# Binder design against a polymerase beta nucleotidyltransferase domain-containing protein

The target, a polymerase beta nucleotidyltransferase domain-containing protein: MPTALELTREEWQPYIEAAKQRPTPAKLSMIEQQQREQLLSRVREAAKQLKVRYGVQRVILFGSLANVDWFTPNSDVDLAVEGLSTGNFWQAWQMVEEVIGDCLVDLIEVETAKESLLRAIQRYGIEL

The starting minibinder: SESLDEAFRREIKEFLRRLRRGGFRSAEEAEDRFNALMNRYARRFRARGEIDFLRAIMRRFGGARSLEEKVEIVIDEIDRKRRRQ

A model of the two together, with the target as the first chain:
């Protein structure tokens, strides 16, 4: 079964279309907005630690958290990293999960990702 | 031939036996060897799309107080995975 780590551009398209079809909450609860802001703060901290502790050169947030219009309280965190040594993947992923907490995190290595996924990350991602 | 699950279980159990008998020169060596083992198998499980298994392990690592507890968590999760197949 494909995972978020193995999705092609064609496999991404239904996800993007489904997100567009969901009701976008009008500027909804202050709690949900605060939850998103707090989550992004932890994601930015994880990105900083990836760079400082593991020498990662670039961290790119993508997927539903990357766009406020796609965010729901159950959004996964999808991170693409450039420059992570393959010998450090497990430790880096563990650190990211610990810093972010409470959310499912998909950590994707740019160097081994399929080209169609890389194009989607470049198009829709936010460099951190 | 040996399945990926069987190979992982065998290597992790061999690691646990060595850990318990003091077969590493230091805590740092034991940790480095464990991380290398986890890196090798995590990449293989990811390639098969078995991310939920890896996440279950990572979630439980947060509560572990020692390397031995982490190793025991891995064995437990492998055994749970096998029972569901």
């Amino acid at each position: 079964m494909p995972t978020a780590l193995e999705l092609t551009r064609e496999e991404w398209q239904p996800y993007i279309e489904a997100a567009k079809q969901r009701p976008t909450p009008a500027k909804l609860s202050m709690i949900e907005q605060q939850q998103r802001e707090q989550l992004l703060s932890r994601v930015r901290e994880a990105a900083k630690q990836l760079k400082v502790r593991y020498g990662v050169q670039r961290v790119i947030l993508f997927g539903s958290l990357a766009n406020v219009d796609w965010f729901t309280p159950n959004s996964d965190v999808d991170l693409a990293v450039e420059g992570l040594s393959t010998g450090n993947f497990w430790q880096a992923w563990q650190m990211v999960e610990e810093v972010i907490g409470d959310c499912l995190v998909d950590l994707i290595e740019v160097e081994t990702a399929k080209e169609s996924l890389l194009r989607a990350i470049q198009r829709y991602g936010i460099e951190l | 031939s040996e399945s990926l699950d069987e190979a992982f279980r065998r290597e992790i159990k061999e690691f646990l036996r060595r850990l318990r008998r003091g077969g590493f020169r230091s805590a740092e060596e034991a940790e480095d060897r464990f991380n290398a083992l986890m890196n090798r198998y995590a990449r293989r499980f990811r390639a098969r799309g078995e991310i939920d298994f890896l996440r279950a392990i990572m979630r439980r690592f947060g509560g572990a107080r020692s390397l031995e507890e982490k190793v025991e968590i891995v064995i437990d999760e492998i055994d749970r995975k096998r029972r569901r197949q």

Every structure and outcome described here is computed rather than measured.

## The face around target W90 and Q94

With the substitution N39Y, would the binder hold the target more firmly?

Result: No, far less firmly, according to the prediction. Binder N39, on helix 2, hydrogen-bonds to the backbone of target G87, F89 and W90, and also to target Q91. Tyrosine is probably too bulky for this snug polar site, but the variant cannot be placed reliably on the target, so its contacts are unknown. The starting design remains the baseline.

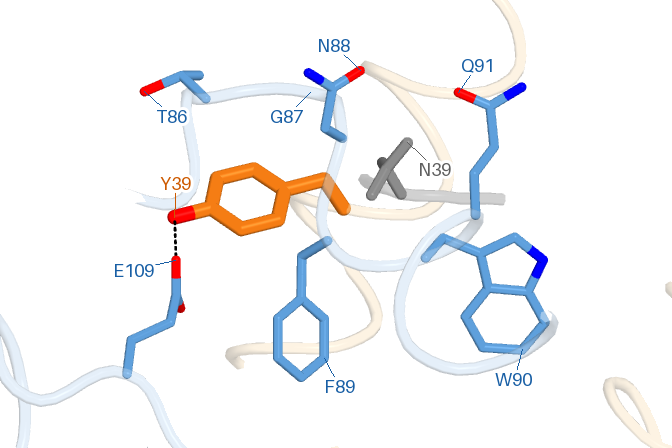
N39Y beside target G87, F89, W90 and Q91, with the old side chain gray, the new one orange and target residues blue. Throughout, dashed lines are the polar contacts of just the one model drawn; the discussion ignores those that don't recur across predictions.

Can R40E/M58L/F61Q/R82L be regarded as beneficial for engaging the target?

Result: Yes, it is predicted to be beneficial and becomes the baseline. On binder helix 3, L58 keeps methionine's packing against target W90, W93 and Q94, though not E97. Binder Q61 trades phenylalanine's contact with target W90 for a hydrogen bond to Q94, and binder R59 gains one to the backbone of target G101. Binder positions 40 and 82 make no lasting contact, but no single substitution can be given the credit.

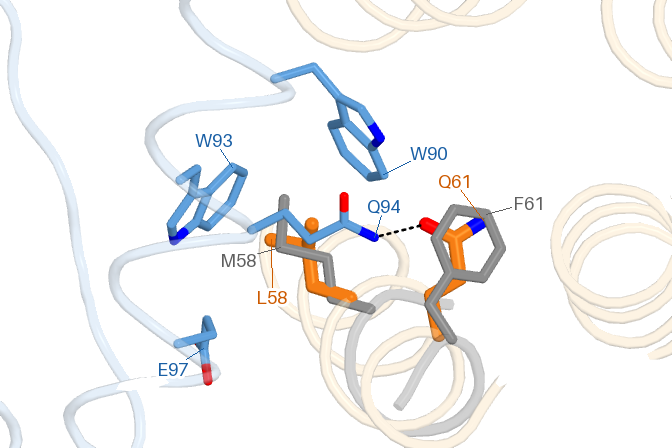
M58L/F61Q with target W90, W93, Q94 and E97.

Does the G62M variant still hold onto the target as well as before?

Result: Yes, and it is predicted to hold on even better, so G62M is kept. Glycine on binder helix 3 only grazes target E98, whereas methionine lies against E97 and E98, plausibly covering the carbon stems of these glutamates. Binder Q61 also gains a hydrogen bond to target W90, while binder R59 loses its bond to target G101.

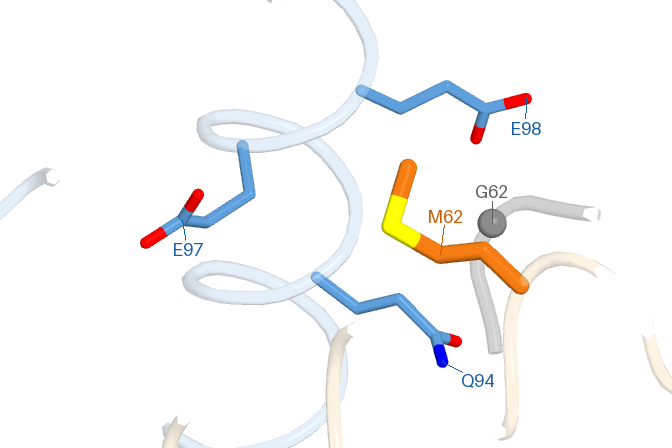
G62M with target Q94, E97 and E98.

Does L58K hurt binding?

Result: Yes, predicted binding suffers badly, and the baseline stands. Binder L58 rests against target W90, W93, Q94 and, in this baseline, E97. Lysine forms a salt bridge with E97 but leaves Q94, and the binder shifts. Despite some new contacts elsewhere, binder N35 and N39 lose target Q91, and binder I51 loses target W93. A charge so close to the tryptophans may cost more than the salt bridge returns.

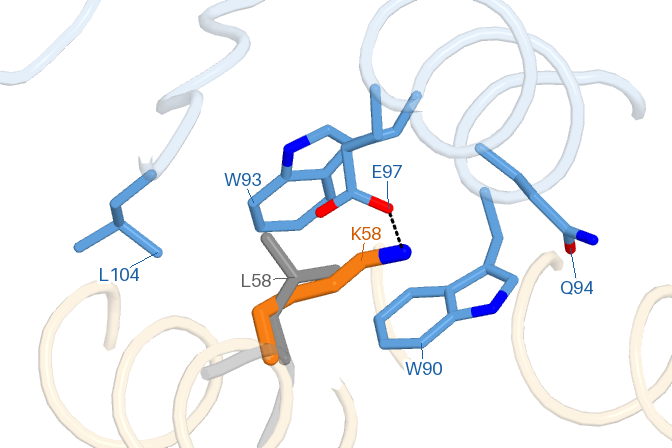
L58K with target W90, W93, Q94 and E97, the old binder laid onto the new pose.

Would ordering L54F give me a better binder than the baseline?

Result: No, the expectation is a worse binder, so L54 stays. This helix 3 leucine touches both target W90 and W93, while phenylalanine reaches only W90. Binder A42 and Q61 also lose their contacts with W90, which suggests that the rigid ring disturbs the fit around that tryptophan.

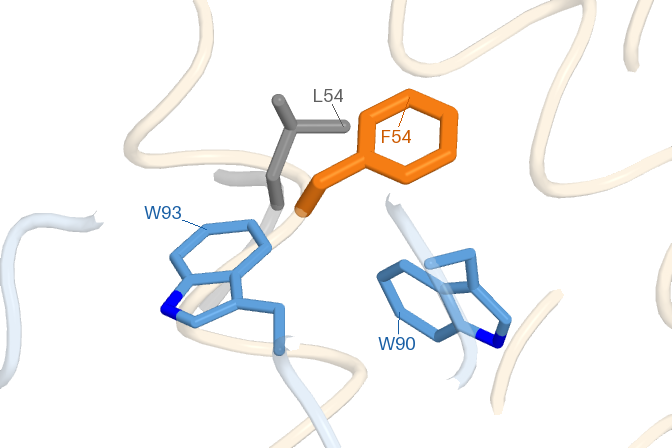
L54F with target W90 and W93.

What's the verdict on L58N/Q61A?

Result: Unfavourable, with much weaker predicted binding, and neither substitution is kept. Binder N58 hydrogen-bonds to target Q94 but retains only W90 from leucine's broad packing. Binder A61 cannot make glutamine's hydrogen bond to target W90, and binder L54 loses W90 too. Thinner cover over the tryptophans is a likely cause, though the two substitutions cannot be judged separately.

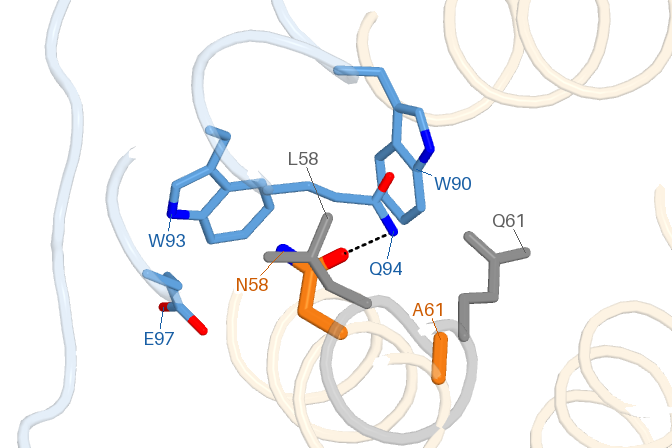
L58N/Q61A with target W90, W93, Q94 and E97.

## The target strand from V105 to E109

With R55F, would the binder hold the target more firmly?

Result: No, it is modelled as holding less firmly, and R55 stays. This helix 3 arginine forms salt bridges with target E97 and D106 and a hydrogen bond to the backbone of V105. Phenylalanine preserves the packing against target W93 and L104 and adds V105, but that apparently cannot replace the polar bonds.

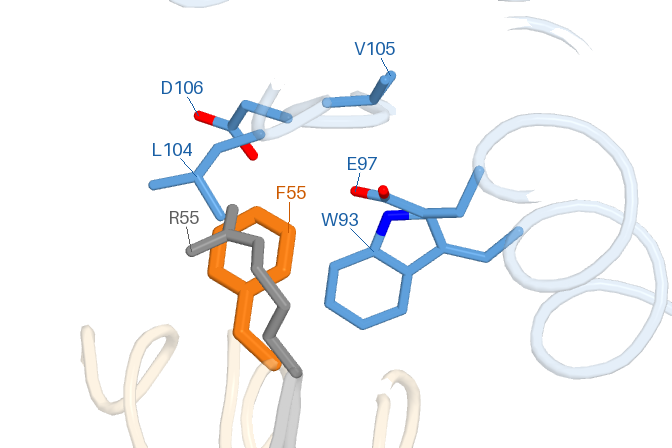
R55F with target W93, E97, L104, V105 and D106.

Can R46L/R55L be counted as beneficial?

Result: No, it is predicted to be highly detrimental, and both arginines remain. Binder R46, on helix 2, pairs with target E109 and hydrogen-bonds to the backbone of L107, while leucine there only touches target F89 and W93. Binder L55 keeps just target W93. Both positions lose their polar links to the strand, which probably explains the drop.

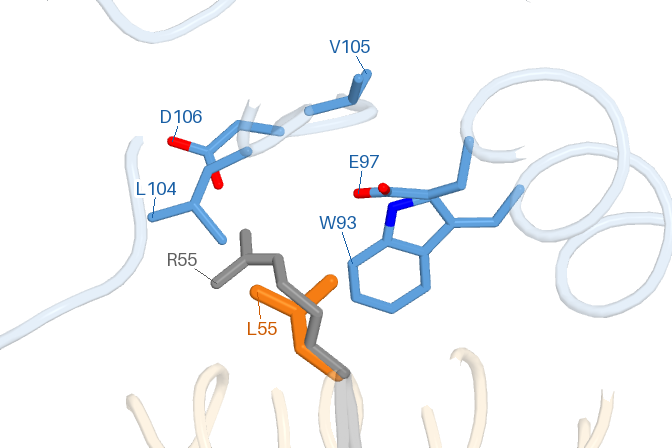
R55L with target W93, E97, L104, V105 and D106.

## Along the target helix from F89

Does the A42T variant still hold onto the target as well as before?

Result: Yes, and better still in the prediction, so A42T joins the baseline. Alanine on binder helix 2 touches only target W90, and threonine reaches F89 as well. The small branched side chain seems to fill spare room beside the two rings. The gain comes even though binder Q61 loses its hydrogen bond to target W90.

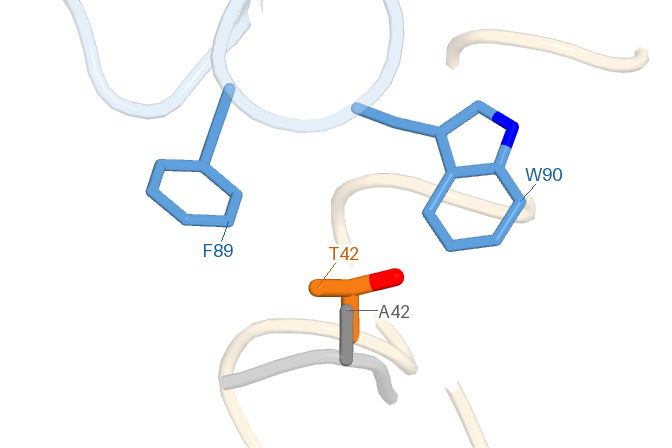
A42T with target F89 and W90.

Does D5E/N35L hurt binding?

Result: No, it helps predicted binding, and both substitutions are carried forward. Binder position 5, on helix 1, has no stable target contact before or after. On helix 2, binder L35 lies against target Q91 as asparagine does, and the bond from binder Q61 to target W90 returns. Leucine may offer a better packing surface, but the contacts do not clearly explain the gain or assign it to either substitution.

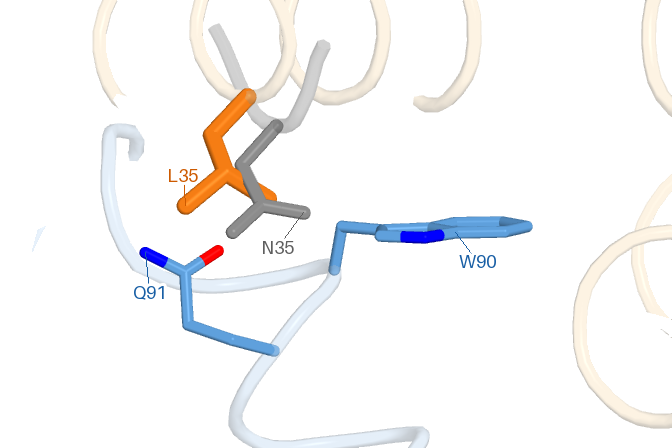
N35L with target W90 and Q91.

Would ordering L58F/R59K give me a better binder than I have now?

Result: No, a far worse binder is predicted, and the baseline is unchanged. Binder F58 touches the same target residues as leucine but lacks its backbone hydrogen bond with target Q94. Binder R59 bridges to target E97 in the baseline, whereas K59 finds no lasting partner despite its like charge. Binder Q61 and M62 also lose contacts with target W90 and Q94, respectively. Crowding by the ring, the lost salt bridge or both could be responsible.

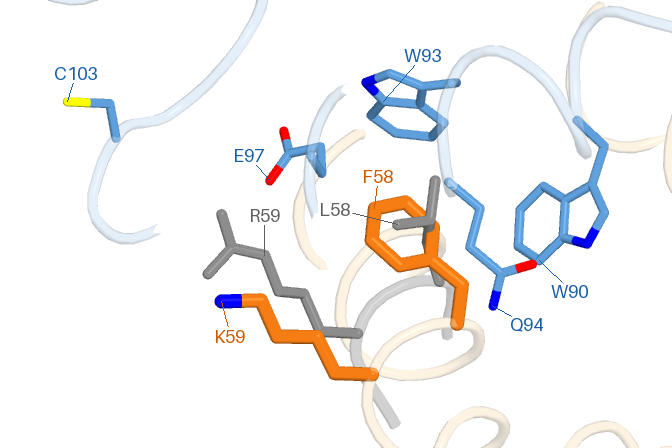
L58F/R59K with target W90, W93, Q94 and E97.

What's the verdict on R33A/L35N/T42A/Q61F?

Result: Unfavourable, with far weaker computed binding, so it is dropped. Three of these substitutions restore starting residues, and binder position 33 has no consistent contact either way. Binder N35 still meets target Q91, but A42 gives up target F89, and F61 rests on target W90 without a hydrogen bond. Binder R55 also loses its bonds to target E97 and V105. The damage may be shared among several substitutions.

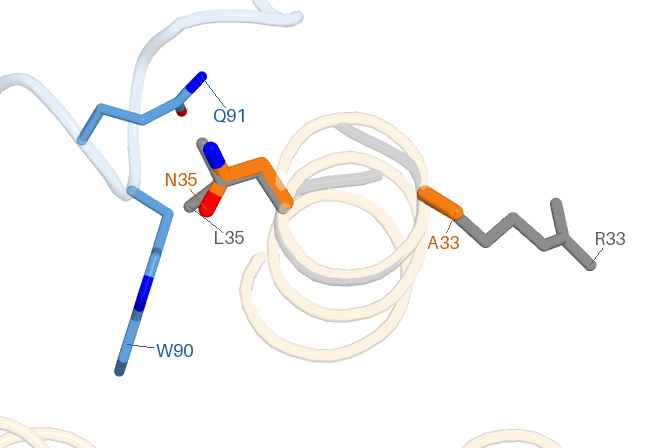
L35N/R33A with target W90 and Q91, the old binder laid onto the new pose.

## The target loop at G87 and nearby W90

With N39S, would the binder hold the target more firmly?

Result: No, its predicted hold is far weaker, and N39 stays. Serine keeps the hydrogen bonds to the backbone of target G87, F89 and W90 and adds one to T86, but loses the bond to Q91. Asparagine's longer reach may matter, although the contacts alone hardly account for so large a drop.

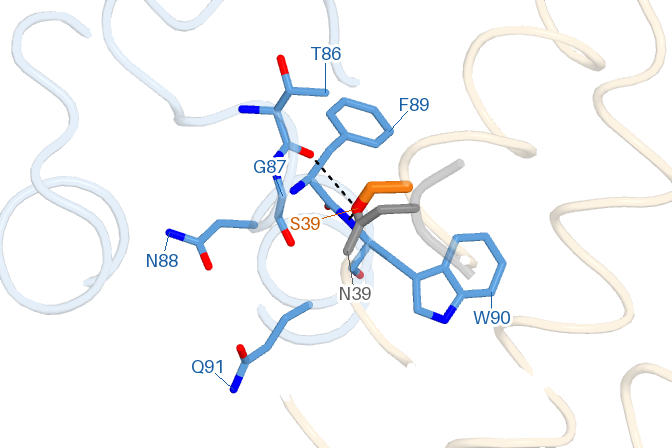
N39S with target T86, G87, F89, W90 and Q91.

Can N39D/L58F be regarded as beneficial for engaging the target?

Result: No, it is computed to be strongly detrimental and is discarded. No dependable bound arrangement emerges, so there are no new contacts to compare. Aspartate would put a charge where binder N39 meets the target backbone, and phenylalanine would add bulk where binder L58 meets target W90 and W93. Either could contribute.

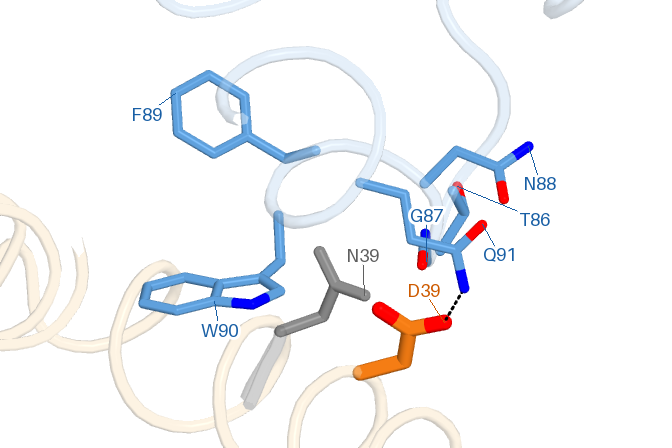
N39D with target G87, F89, W90 and Q91.

Does the I57V variant still hold onto the target as well as before?

Result: Yes, about as well in the prediction, and the baseline keeps I57. Both side chains touch target W90 from binder helix 3, so isoleucine's extra carbon appears to matter little.

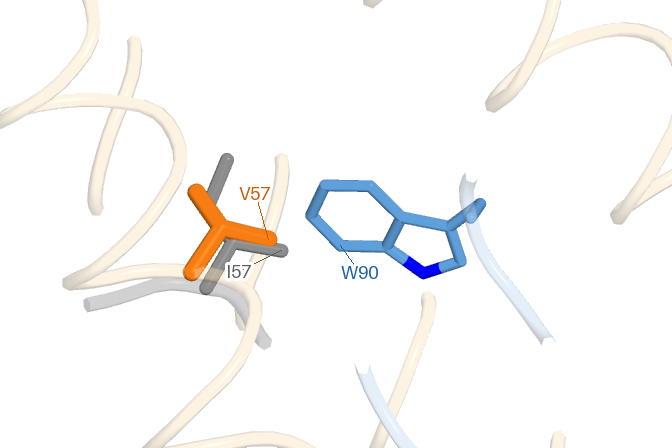
I57V with target W90.

Does N39D/T42Y hurt binding?

Result: Yes, it severely hurts predicted binding, and neither substitution is adopted. Binder D39 hydrogen-bonds to the target backbone from G87 to W90 but not to Q91, and binder Y42 extends its packing to target W93. Binder R46 exchanges target E109 for D106 and leaves F89, binder R43 takes up E109, and binder R55 loses target E97. The added charge or bulk may distort the fit in spite of the new contacts.

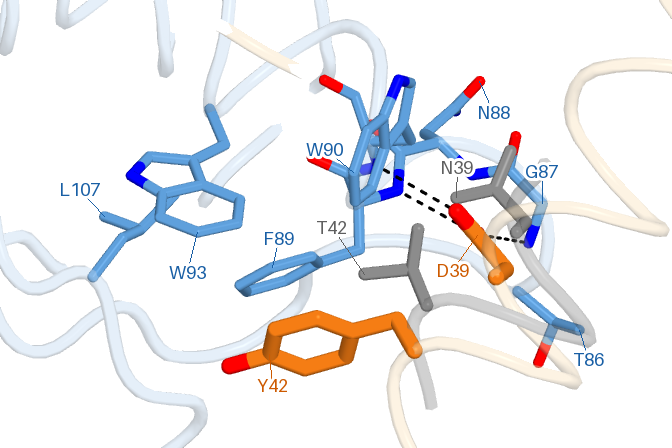
N39D/T42Y with target G87, N88, F89, W90 and W93.

## The whole interface

The best design carries D5E/N35L/R40E/A42T/M58L/F61Q/G62M/R82L. It is predicted to bind far better than the starting design, and its interface is modelled with confidence.

Its sequence: SESLEEAFRREIKEFLRRLRRGGFRSAEEAEDRFLALMNEYTRRFRARGEIDFLRAILRRQMGARSLEEKVEIVIDEIDRKLRRQ

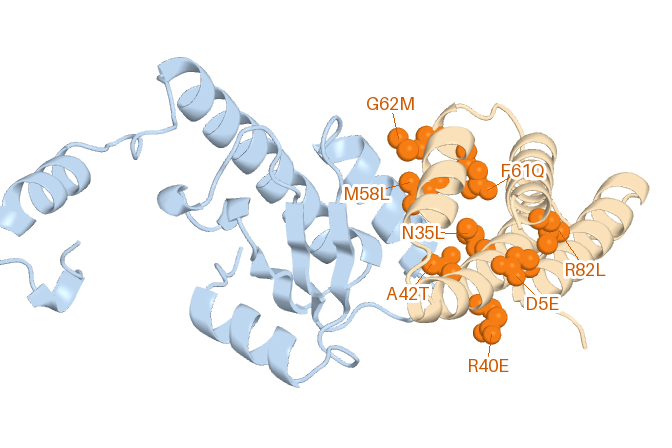
The final complex, with the target pale blue, the binder pale orange and the side chains that differ from the start as orange spheres.

What does this target want from a binder?

The predictions favor moderately sized nonpolar side chains around target W90 and W93. Binder L54 and L58 touch both rings, supported by M38, I51 and I57, and valine serves about as well at 57. Threonine at binder position 42 and methionine at 62 each improve predicted binding as single substitutions, apparently by extending this packing. Binder L35 and Q61 belong to favorable combinations, but their separate worth is untested.

Around that core, the predictions favor specific polar partners: asparagine at binder position 39 for the target backbone near G87 and for Q91, and arginines at 46 and 55 for target E97, D106, E109 and the strand backbone.

They disfavor tyrosine or serine at binder position 39, phenylalanine at 54 or 55, and lysine at 58. Aspartate at 39, tyrosine at 42, leucine at 46 and 55, and asparagine or phenylalanine at 58 also look risky, though each appears only alongside another substitution. In these predictions, a new contact is seldom worth disturbing the packing on the tryptophans or the polar bonds on either side.